Designing an antibody against a MarR family regulator

The target is a MarR family transcriptional regulator from Pseudomonadota: MFTVQRIYAYRPDPEQTAVFIDRLYPRGIRKEVFATALWLKDITPSANLRRWYHENPAEHFDGFVSRYHEELHGDTEQTAIRQLLELERQHGSILLLTAVKDPHHSHVSALEQFLGTSFEYRD

The starting antibody Fv, with its heavy chain (HC) and light chain (LC) each numbered sequentially: VH: QVQLKQSDAELVKPGASVKISCKASGYSSNDFVIHWVKQKPEQGLDWIGYIDLYDGNTKYNEKFKDKVTLTADKSSSTASMHLNSLTSEDSAVYFCKRYYGILEYWGQGTTLTVSS VL: DILMTQSHKFMSTSVGDRVSITCKASQDIIRLLAWYQQKPGRSPKVLIYSASKRYTGVPDRFTGSGSGTDFTLTISNVQSEDLTDYFCQQYLSLPLTFGVGTKLELK

A model of the two together, with the target as the first chain:
């Protein structure tokens, strides 16, 4: 099971496997807090795709989803996907951390759609 | 309406080259990816590769990388597939397809016949 | 490459019956499987994506199930227009790969 939470609300818990799924280091998060999570950078959209999306988010979101899904077919991204799924298999529950303000309309929801599974989003 | 219109059927000789085109209409966006698929009679489908119409980036199935070149003309919203050194094994129906979000659109297919 | 296997090239059925078409992946593809219908001389049409999600406009007699490596397309109350070709496709990894198809025929 995957649960999505913004990293700014994250409290480290040794019983909880946490995975950070943004490309950039989250501003304002202390190193010792961040070190408790696995940074799965290779599952994230490319810098070029992120830049293109942010030029016009309202108009570019559907194109962003489609192009991010094509990036996820890459060798590097496939390795990251299998790593994430193996962690879920081993631990049963994975906390996905993001700095994104609206995870429902982001690479997080695009990843959920690609994997064909439902994420539980925490307020 | 989103439509993908492919070029007409081709009859060509072995050793020749051919270009099959796929023109997108119904949206003015250049932010989509065109996939190409080969279907031989009584055989399954083979994924050939894709091209991104925005920036021309391509990905090829290894089995086609020496046979096929994919190109894009952003101004006309047209993707093209060039096949070289044709043999009878290249005789097939070729489809282009695209996604828009979760929606999937297919061209009508282009029949290629390679014959002496 | 992920091999997609449909064990039956042909299946016989009658109008009104329930039929199940199977597809097996050579490795775990999660739920990233689509089912297609193709009539002679036509482009393929997507019926199911994400293993079980029905595409827009597809009748509810078509249902998909499974995850991992084993997947099933079930057609309940078979209609005469359903007597055609069906194939699966995985879209987890490149190259994208297809089953060779199952032709549904009148018994």
């Amino acid at each position: 099971m995957f649960t999505v939470q913004r990293i700014y609300a994250y409290r480290p818990d040794p019983e909880q496997t946490a995975v950070f799924i943004d490309r950039l280091y989250p501003r304002g998060i202390r190193k010792e807090v961040f070190a408790t999570a696995l940074w799965l950078k290779d599952i994230t959209p490319s810098a070029n795709l992120r830049r293109w999306y942010h030029e016009n988010p309202a108009e570019h979101f559907d194109g962003f989803v489609s192009r991010y899904h094509e990036e996820l077919h890459g060798d590097t991204e496939q390795t990251a996907i299998r790593q994430l799924l193996e962690l879920e298999r081993q631990h049963g529950s994975i906390l996905l951390l993001t700095a994104v303000k609206d995870p429902h309309h982001s690479h997080v929801s695009a990843l959920e759609q690609f994997l064909g599974t439902s994420f539980e989003y925490r307020d | 309406q989103v439509q993908l219109k492919q070029s007409d059927a081709e009859l060509v000789k072995p050793g020749a080259s051919v270009k099959i085109s796929c023109k997108a209409s119904g949206y003015s966006s250049n932010d989509f990816v065109i996939h190409w698929v080969k279907q031989k009679p009584e055989q399954g489908l083979d994924w050939i590769g894709y091209i991104d119409l925005y920036d021309g980036n391509t990905k090829y199935n290894e089995k086609f990388k020496d046979k096929v070149t994919l190109t894009a003309d952003k101004s006309s919203s047209t993707a093209s597939m060039h096949l070289n050194s044709l043999t009878s094994e290249d005789s097939a129906v070729y489809f282009c397809k695209r996604y828009y979000g979760i929606l999937e659109y297919w061209g009508q297919g282009t029949t290629l016949t390679v014959s002496s | 490459d992920i091999l997609m296997t449909q064990s039956h090239k042909f299946m016989s059925t009658s109008v009104g019956d329930r039929v199940s078409i199977t597809c097996k992946a050579s490795q775990d593809i999660i739920r990233l499987l689509a089912w297609y219908q193709q009539k002679p001389g036509r482009s393929p049409k997507v019926l199911i994506y994400s293993a079980s999600k029905r595409y827009t406009g597809v009748p509810d007699r078509f249902t998909g199930s499974g995850s991992g490596t084993d997947f099933t397309l079930t057609i309940s109350n078979v209609q005469s227009e359903d007597l055609t070709d069906y194939f699966c496709q995985q879209y987890l990894s490149l190259p994208l790969t297809f089953g060779v198809g199952t032709k549904l025929e009148l018994k």

All structures and effects described here come from computation, not from experiment.

Step 1. What does threonine in place of LC Tyr91 do?

Prediction: It comes out far behind the starting design, our initial baseline. The tyrosine, in CDR-L3, only grazes target His73 and Phe114, yet with threonine the complex cannot be modelled reliably. The ring's bulk may help support the loop.

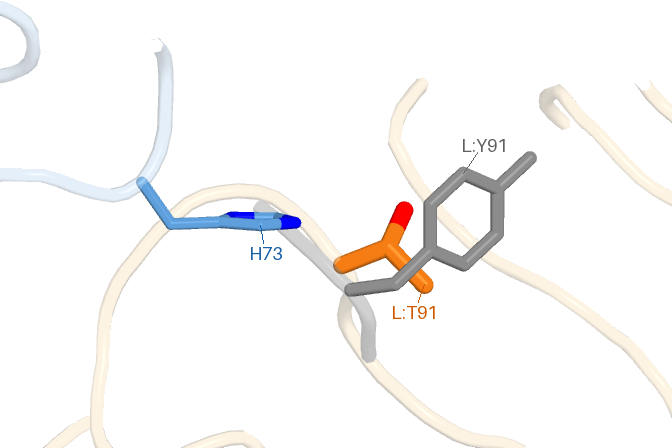
Threonine (orange) in place of LC Tyr91 (gray), beside target His73 (blue). Only one of the repeated predictions is pictured each time, with dashes for its possible hydrogen bonds; only those that persist from model to model count as bonds in the text.

Step 2. How does alanine in place of LC Leu92 fare?

Prediction: It underperforms in silico. The leucine rests against target Gln78, while its backbone hydrogen-bonds to that residue and His73. Alanine could in principle keep the backbone bonds, but no trustworthy complex emerges, suggesting that the side chain matters too.

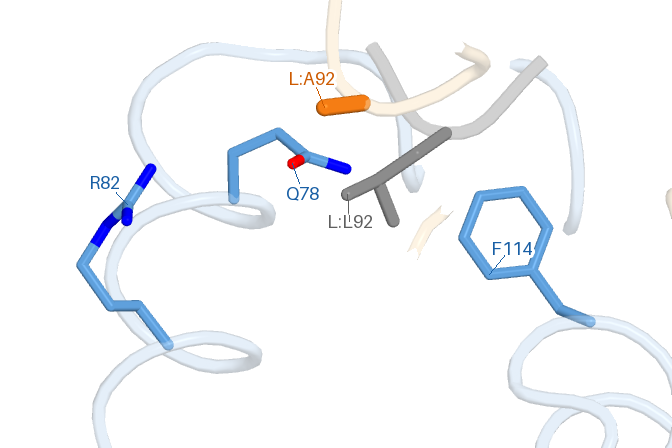
Alanine in place of LC Leu92, with target Gln78, Arg82 and Phe114.

Step 3. What about glutamate in place of LC Ile30?

Prediction: The mutation is computed to be strongly unfavorable. This CDR-L1 isoleucine makes a hydrophobic contact with target Leu85. A charge probably suits that spot poorly, though the mutant gives no dependable structure to inspect.

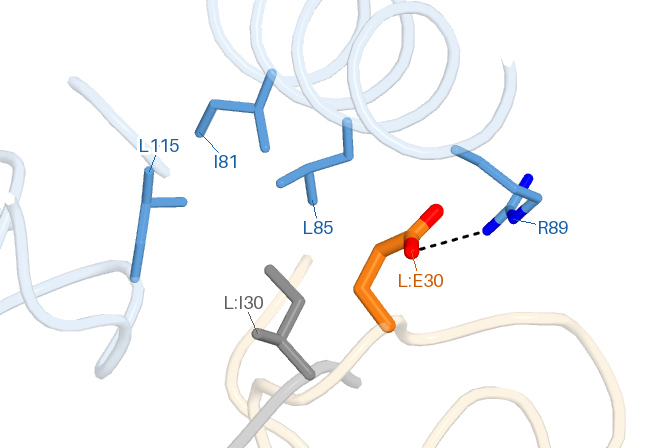
Glutamate in place of LC Ile30, near target Ile81, Leu85, Arg89 and Leu115.

Step 4. What happens with phenylalanine in place of HC Asp31 and serine in place of LC Tyr91?

Prediction: The pair falls far behind. In the baseline, the CDR-H1 aspartate lies against target Trp52, and the tyrosine brushes target His73 and Phe114. The mutant's placement is uncertain. A small residue at LC 91 echoes step 1, but either mutation could be responsible.

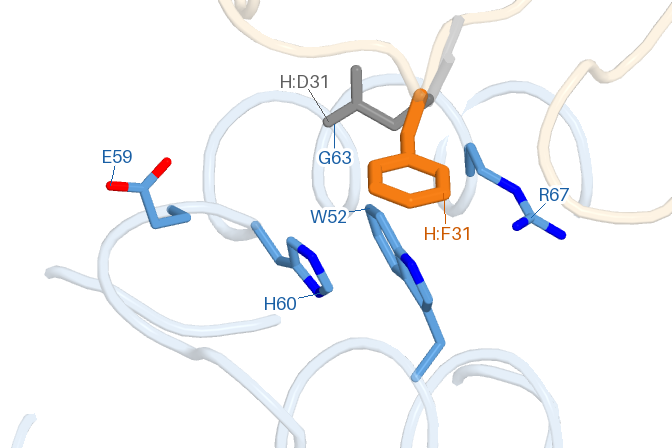
Phenylalanine in place of HC Asp31, near target Trp52, His60 and Arg67.

Step 5. How does tryptophan in place of LC Tyr91 compare?

Prediction: It comes out about level and is not kept. Tryptophan turns the glancing contacts into packing against target Phe114 and a backbone hydrogen bond to target His73. LC Ser93 also gains a hydrogen bond to target Gln78. Another aromatic seems tolerated, but the added contacts bring no clear advantage.

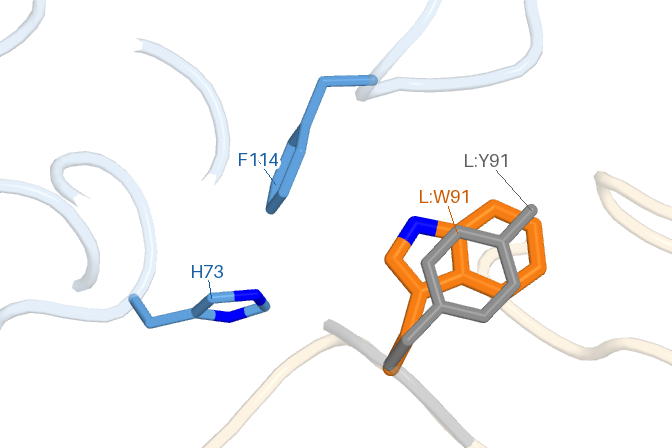
Tryptophan in place of LC Tyr91, with target His73 and Phe114.

Step 6. What follows from tyrosine in place of HC Gly101 and histidine in place of LC Asp28?

Prediction: Together they underperform in silico. The CDR-H3 glycine skims target Asp62 and Ser66, whereas tyrosine packs against and hydrogen-bonds to target Gln113. LC 28 hardly reaches target Arg82 in either form. Hydrogen bonds to target Arg67 and Gln78 appear elsewhere, so the contacts do not explain the setback.

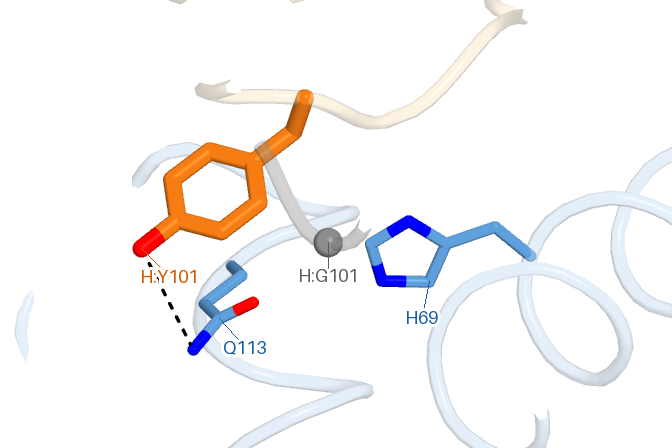
Tyrosine in place of HC Gly101, near target His69 and Gln113, with the old binder overlaid on the new pose.

Step 7. What does phenylalanine in place of LC Leu92 do?

Prediction: It is computed to be roughly neutral, and leucine stays. The ring preserves the contact with target Gln78 and adds one with Arg82, while the backbone bonds to target His73 and Gln78 persist. Taken with step 2, this suggests that the position needs hydrophobic bulk but accepts different shapes.

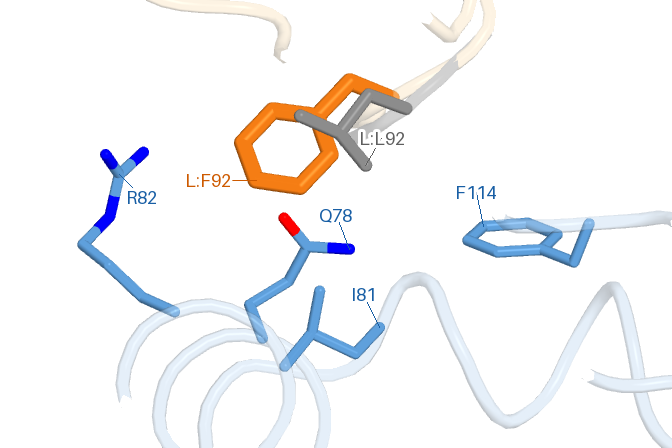
Phenylalanine in place of LC Leu92, with target Gln78, Ile81, Arg82 and Phe114.

Step 8. What about isoleucine in place of LC Leu32?

Prediction: It comes out ahead and becomes the baseline. Leucine touches target Phe114 and Leu115, while isoleucine keeps only Phe114. The contacts do not account for the gain, though branching nearer the backbone might suit this part of CDR-L1.

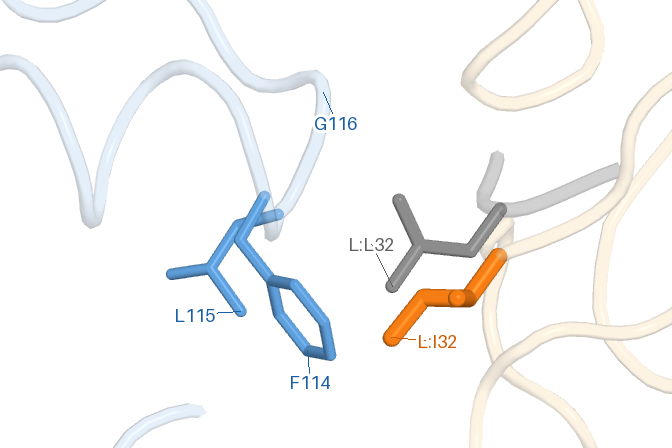
Isoleucine in place of LC Leu32, beside target Phe114, Leu115 and Gly116.

Step 9. How does tyrosine in place of LC Arg31 fare?

Prediction: It is computed to be unfavorable, so arginine stays. A hydrogen bond to target Thr117 gives way to packing against target Leu115 and Thr117. In this setting, the ring apparently does not make up for the lost polar interaction.

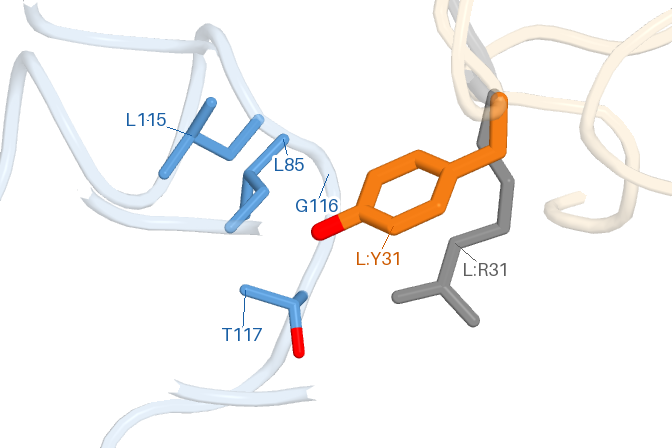
Tyrosine in place of LC Arg31, with target Leu85, Leu115, Gly116 and Thr117.

Step 10. What happens with methionine in place of LC Leu94?

Prediction: The design underperforms badly in silico. Both side chains sit against target His73, and LC Asp28 even gains a salt bridge to target Arg82. Methionine's flexibility may carry a cost, but the contacts leave so large a drop unexplained.

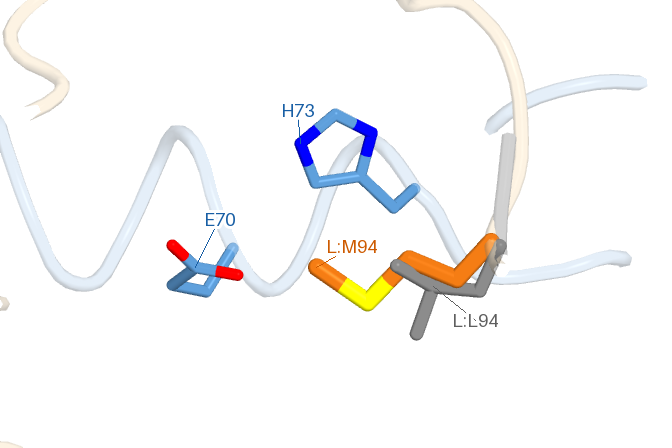
Methionine in place of LC Leu94, near target Glu70 and His73.

Step 11. How does phenylalanine in place of LC Ile30 compare?

Prediction: It far outperforms the baseline in silico and is carried forward. The ring keeps isoleucine's contact with target Leu85 and extends to Arg89, a helical turn away, which plausibly drives the gain. LC Arg31 forms a salt bridge with target Glu88, and HC Asp52 settles against target Arg67. There are apparent costs: LC Asp28 nears the like-charged target Glu86, and LC Leu92 stops packing against target Gln78.

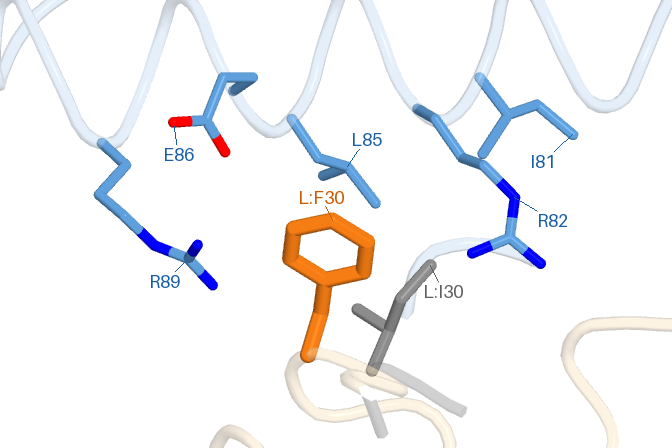
Phenylalanine in place of LC Ile30, with target Leu85, Glu86 and Arg89.

Step 12. What does leucine in place of LC Phe30 do?

Prediction: It lands far behind. Leucine retains target Leu85 but no longer reaches Arg89. LC Arg31 trades its salt bridge for a hydrogen bond to the backbone of target Gly116, and the like-charge pairing at LC Asp28 disappears. Hydrophobicity alone seems unable to match a broad ring here.

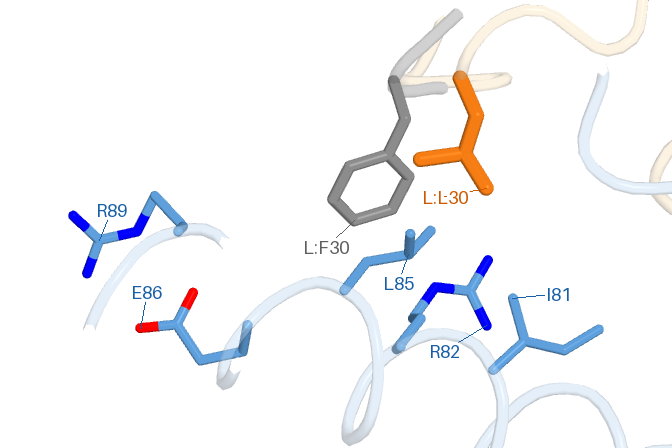
Leucine in place of LC Phe30, with target Leu85, Glu86 and Arg89.

Step 13. What about phenylalanine in place of HC Val33 and asparagine in place of HC Asp52?

Prediction: The combination is computed to be highly unfavorable. Phenylalanine still meets target Arg67 and Glu70 but lacks valine's backbone hydrogen bond to target Ser66. In CDR-H2, neutral asparagine gives up the salt bridge and packing with target Arg67. HC Tyr54 also leaves target Trp52, and LC Arg31 loses its bridge to target Glu88. Removing the charge is a plausible cause, but the mutations are not tested separately.

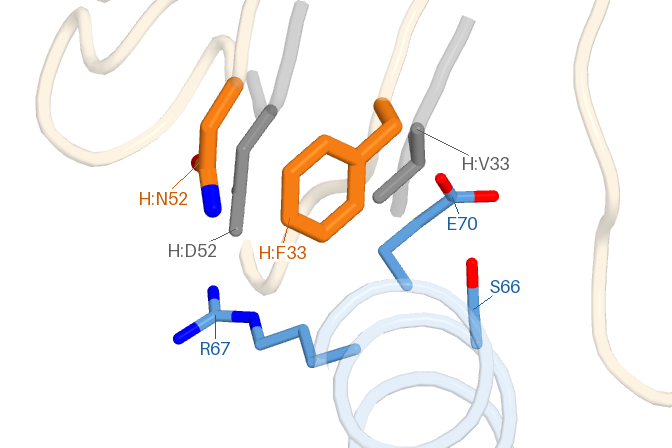
Phenylalanine in place of HC Val33 and asparagine in place of HC Asp52, with target Ser66, Arg67 and Glu70.

Step 14. What happens with histidine in place of HC Gly101 and tyrosine in place of LC Arg31?

Prediction: The pair comes out ahead, and both join the baseline. Where glycine only brushes target Val65 and Gln113, histidine packs against and hydrogen-bonds to target Asp62. Tyrosine replaces the salt bridge to target Glu88 with a hydrogen bond and lies across target Leu85, Glu88 and Thr117. HC Tyr99, LC Phe30 and LC Ile32 gain packing too. The reversal from step 9 could reflect the histidine, the neighboring LC Phe30, or both.

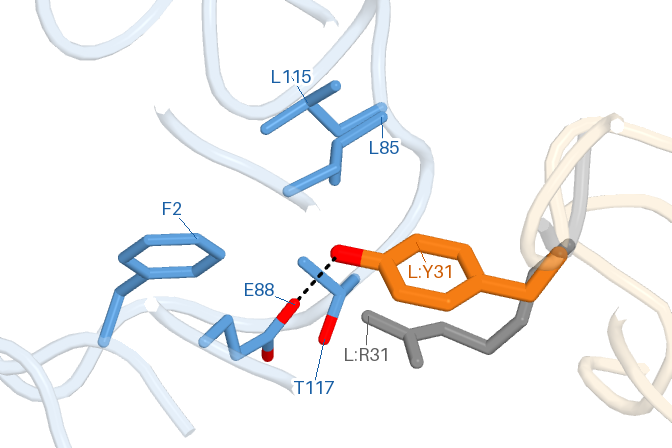
Tyrosine in place of LC Arg31, with target Leu85, Glu88 and Thr117.

Step 15. How do phenylalanine in place of HC Val33 and glycine in place of LC Phe30 fare?

Prediction: They underperform in silico. Glycine has no side chain to cover target Arg82, Leu85, Glu86 and Arg89. HC 33 keeps its packing but again loses the bond to target Ser66, and HC Asp55 loses its salt bridge to target Arg67. New contacts from LC Tyr31 and Ile32 apparently fail to compensate, and either mutation may contribute.

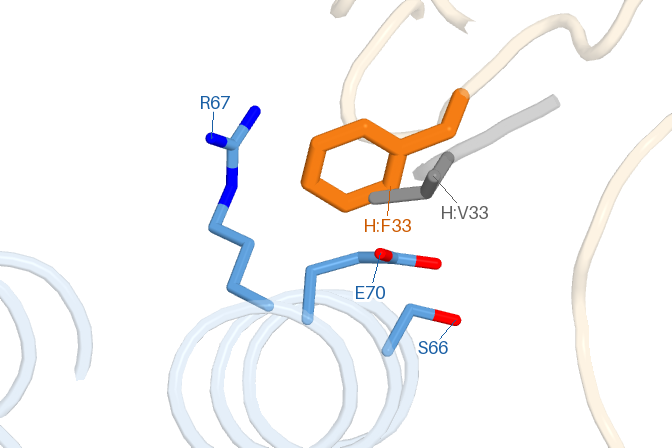
Phenylalanine in place of HC Val33, beside target Ser66, Arg67 and Glu70.

Step 16. What follows from glutamate in place of both HC Val33 and HC Asp55?

Prediction: The design comes out far behind. HC Glu55 preserves the salt bridge to target Arg67, but HC Glu33 exchanges valine's contacts for a negative charge beside target Glu70. HC His35 loses its hydrogen bond to that glutamate, and HC Asp52 ends up near it, parted from target Arg67. Repulsion is a likely explanation, although neither mutation is isolated.

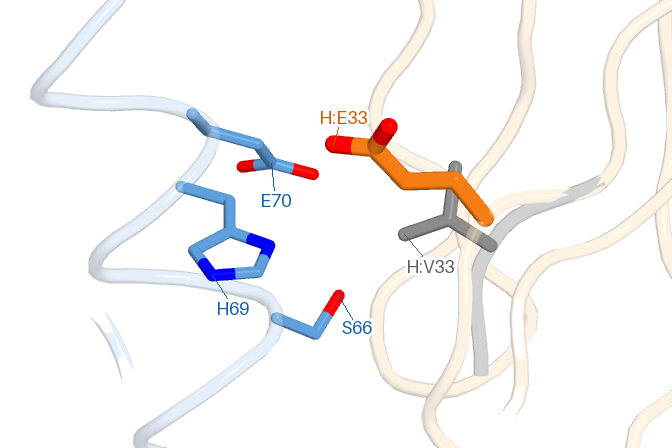
Glutamate in place of HC Val33, near target Ser66, His69 and Glu70, with the old binder overlaid on the new pose.

The best design is the one from step 14, which comes out far ahead of the start in the prediction and has a confidently modelled interface. It carries LC Phe30, Tyr31 and Ile32, together with HC His101.

Its sequence: VH: QVQLKQSDAELVKPGASVKISCKASGYSSNDFVIHWVKQKPEQGLDWIGYIDLYDGNTKYNEKFKDKVTLTADKSSSTASMHLNSLTSEDSAVYFCKRYYHILEYWGQGTTLTVSS VL: DILMTQSHKFMSTSVGDRVSITCKASQDIFYILAWYQQKPGRSPKVLIYSASKRYTGVPDRFTGSGSGTDFTLTISNVQSEDLTDYFCQQYLSLPLTFGVGTKLELK

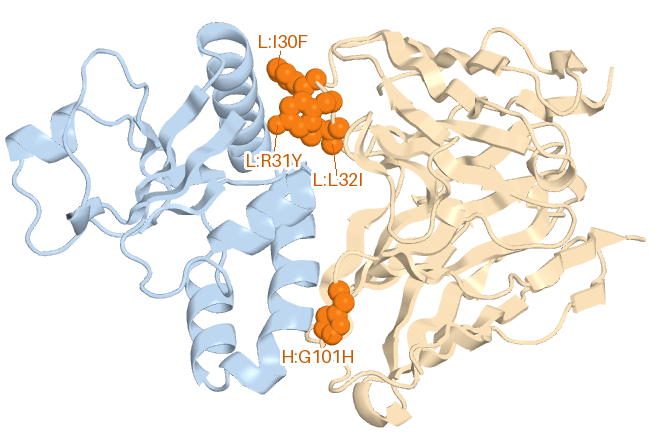
The final complex, with the target in pale blue, the binder in pale orange and the side chains that differ from the start as orange spheres.

On the light chain, the predictions favor a CDR-L1 that covers the surface around target Leu85. That means phenylalanine at LC 30, reaching target Arg89, and isoleucine at LC 32. Tyrosine at LC 31 is supported only in the company of LC Phe30 and HC His101. Near target His73 and Gln78, the preference is for an aromatic at LC 91, a bulky hydrophobic residue at LC 92 and leucine at LC 94.

On the heavy chain, they favor keeping the aspartates at HC 52 and 55 opposite target Arg67, with compact HC Val33 and hydrogen-bonding HC His35 beside target Glu70. Histidine at HC 101 offers target Asp62 a polar partner. These preferences are less certain, because every heavy-chain mutation is tested as part of a pair.

The predictions argue against small residues at LC 91 or 92, methionine at LC 94, giving up the ring at LC 30, and added negative charge beside target Leu85 or, probably, Glu70.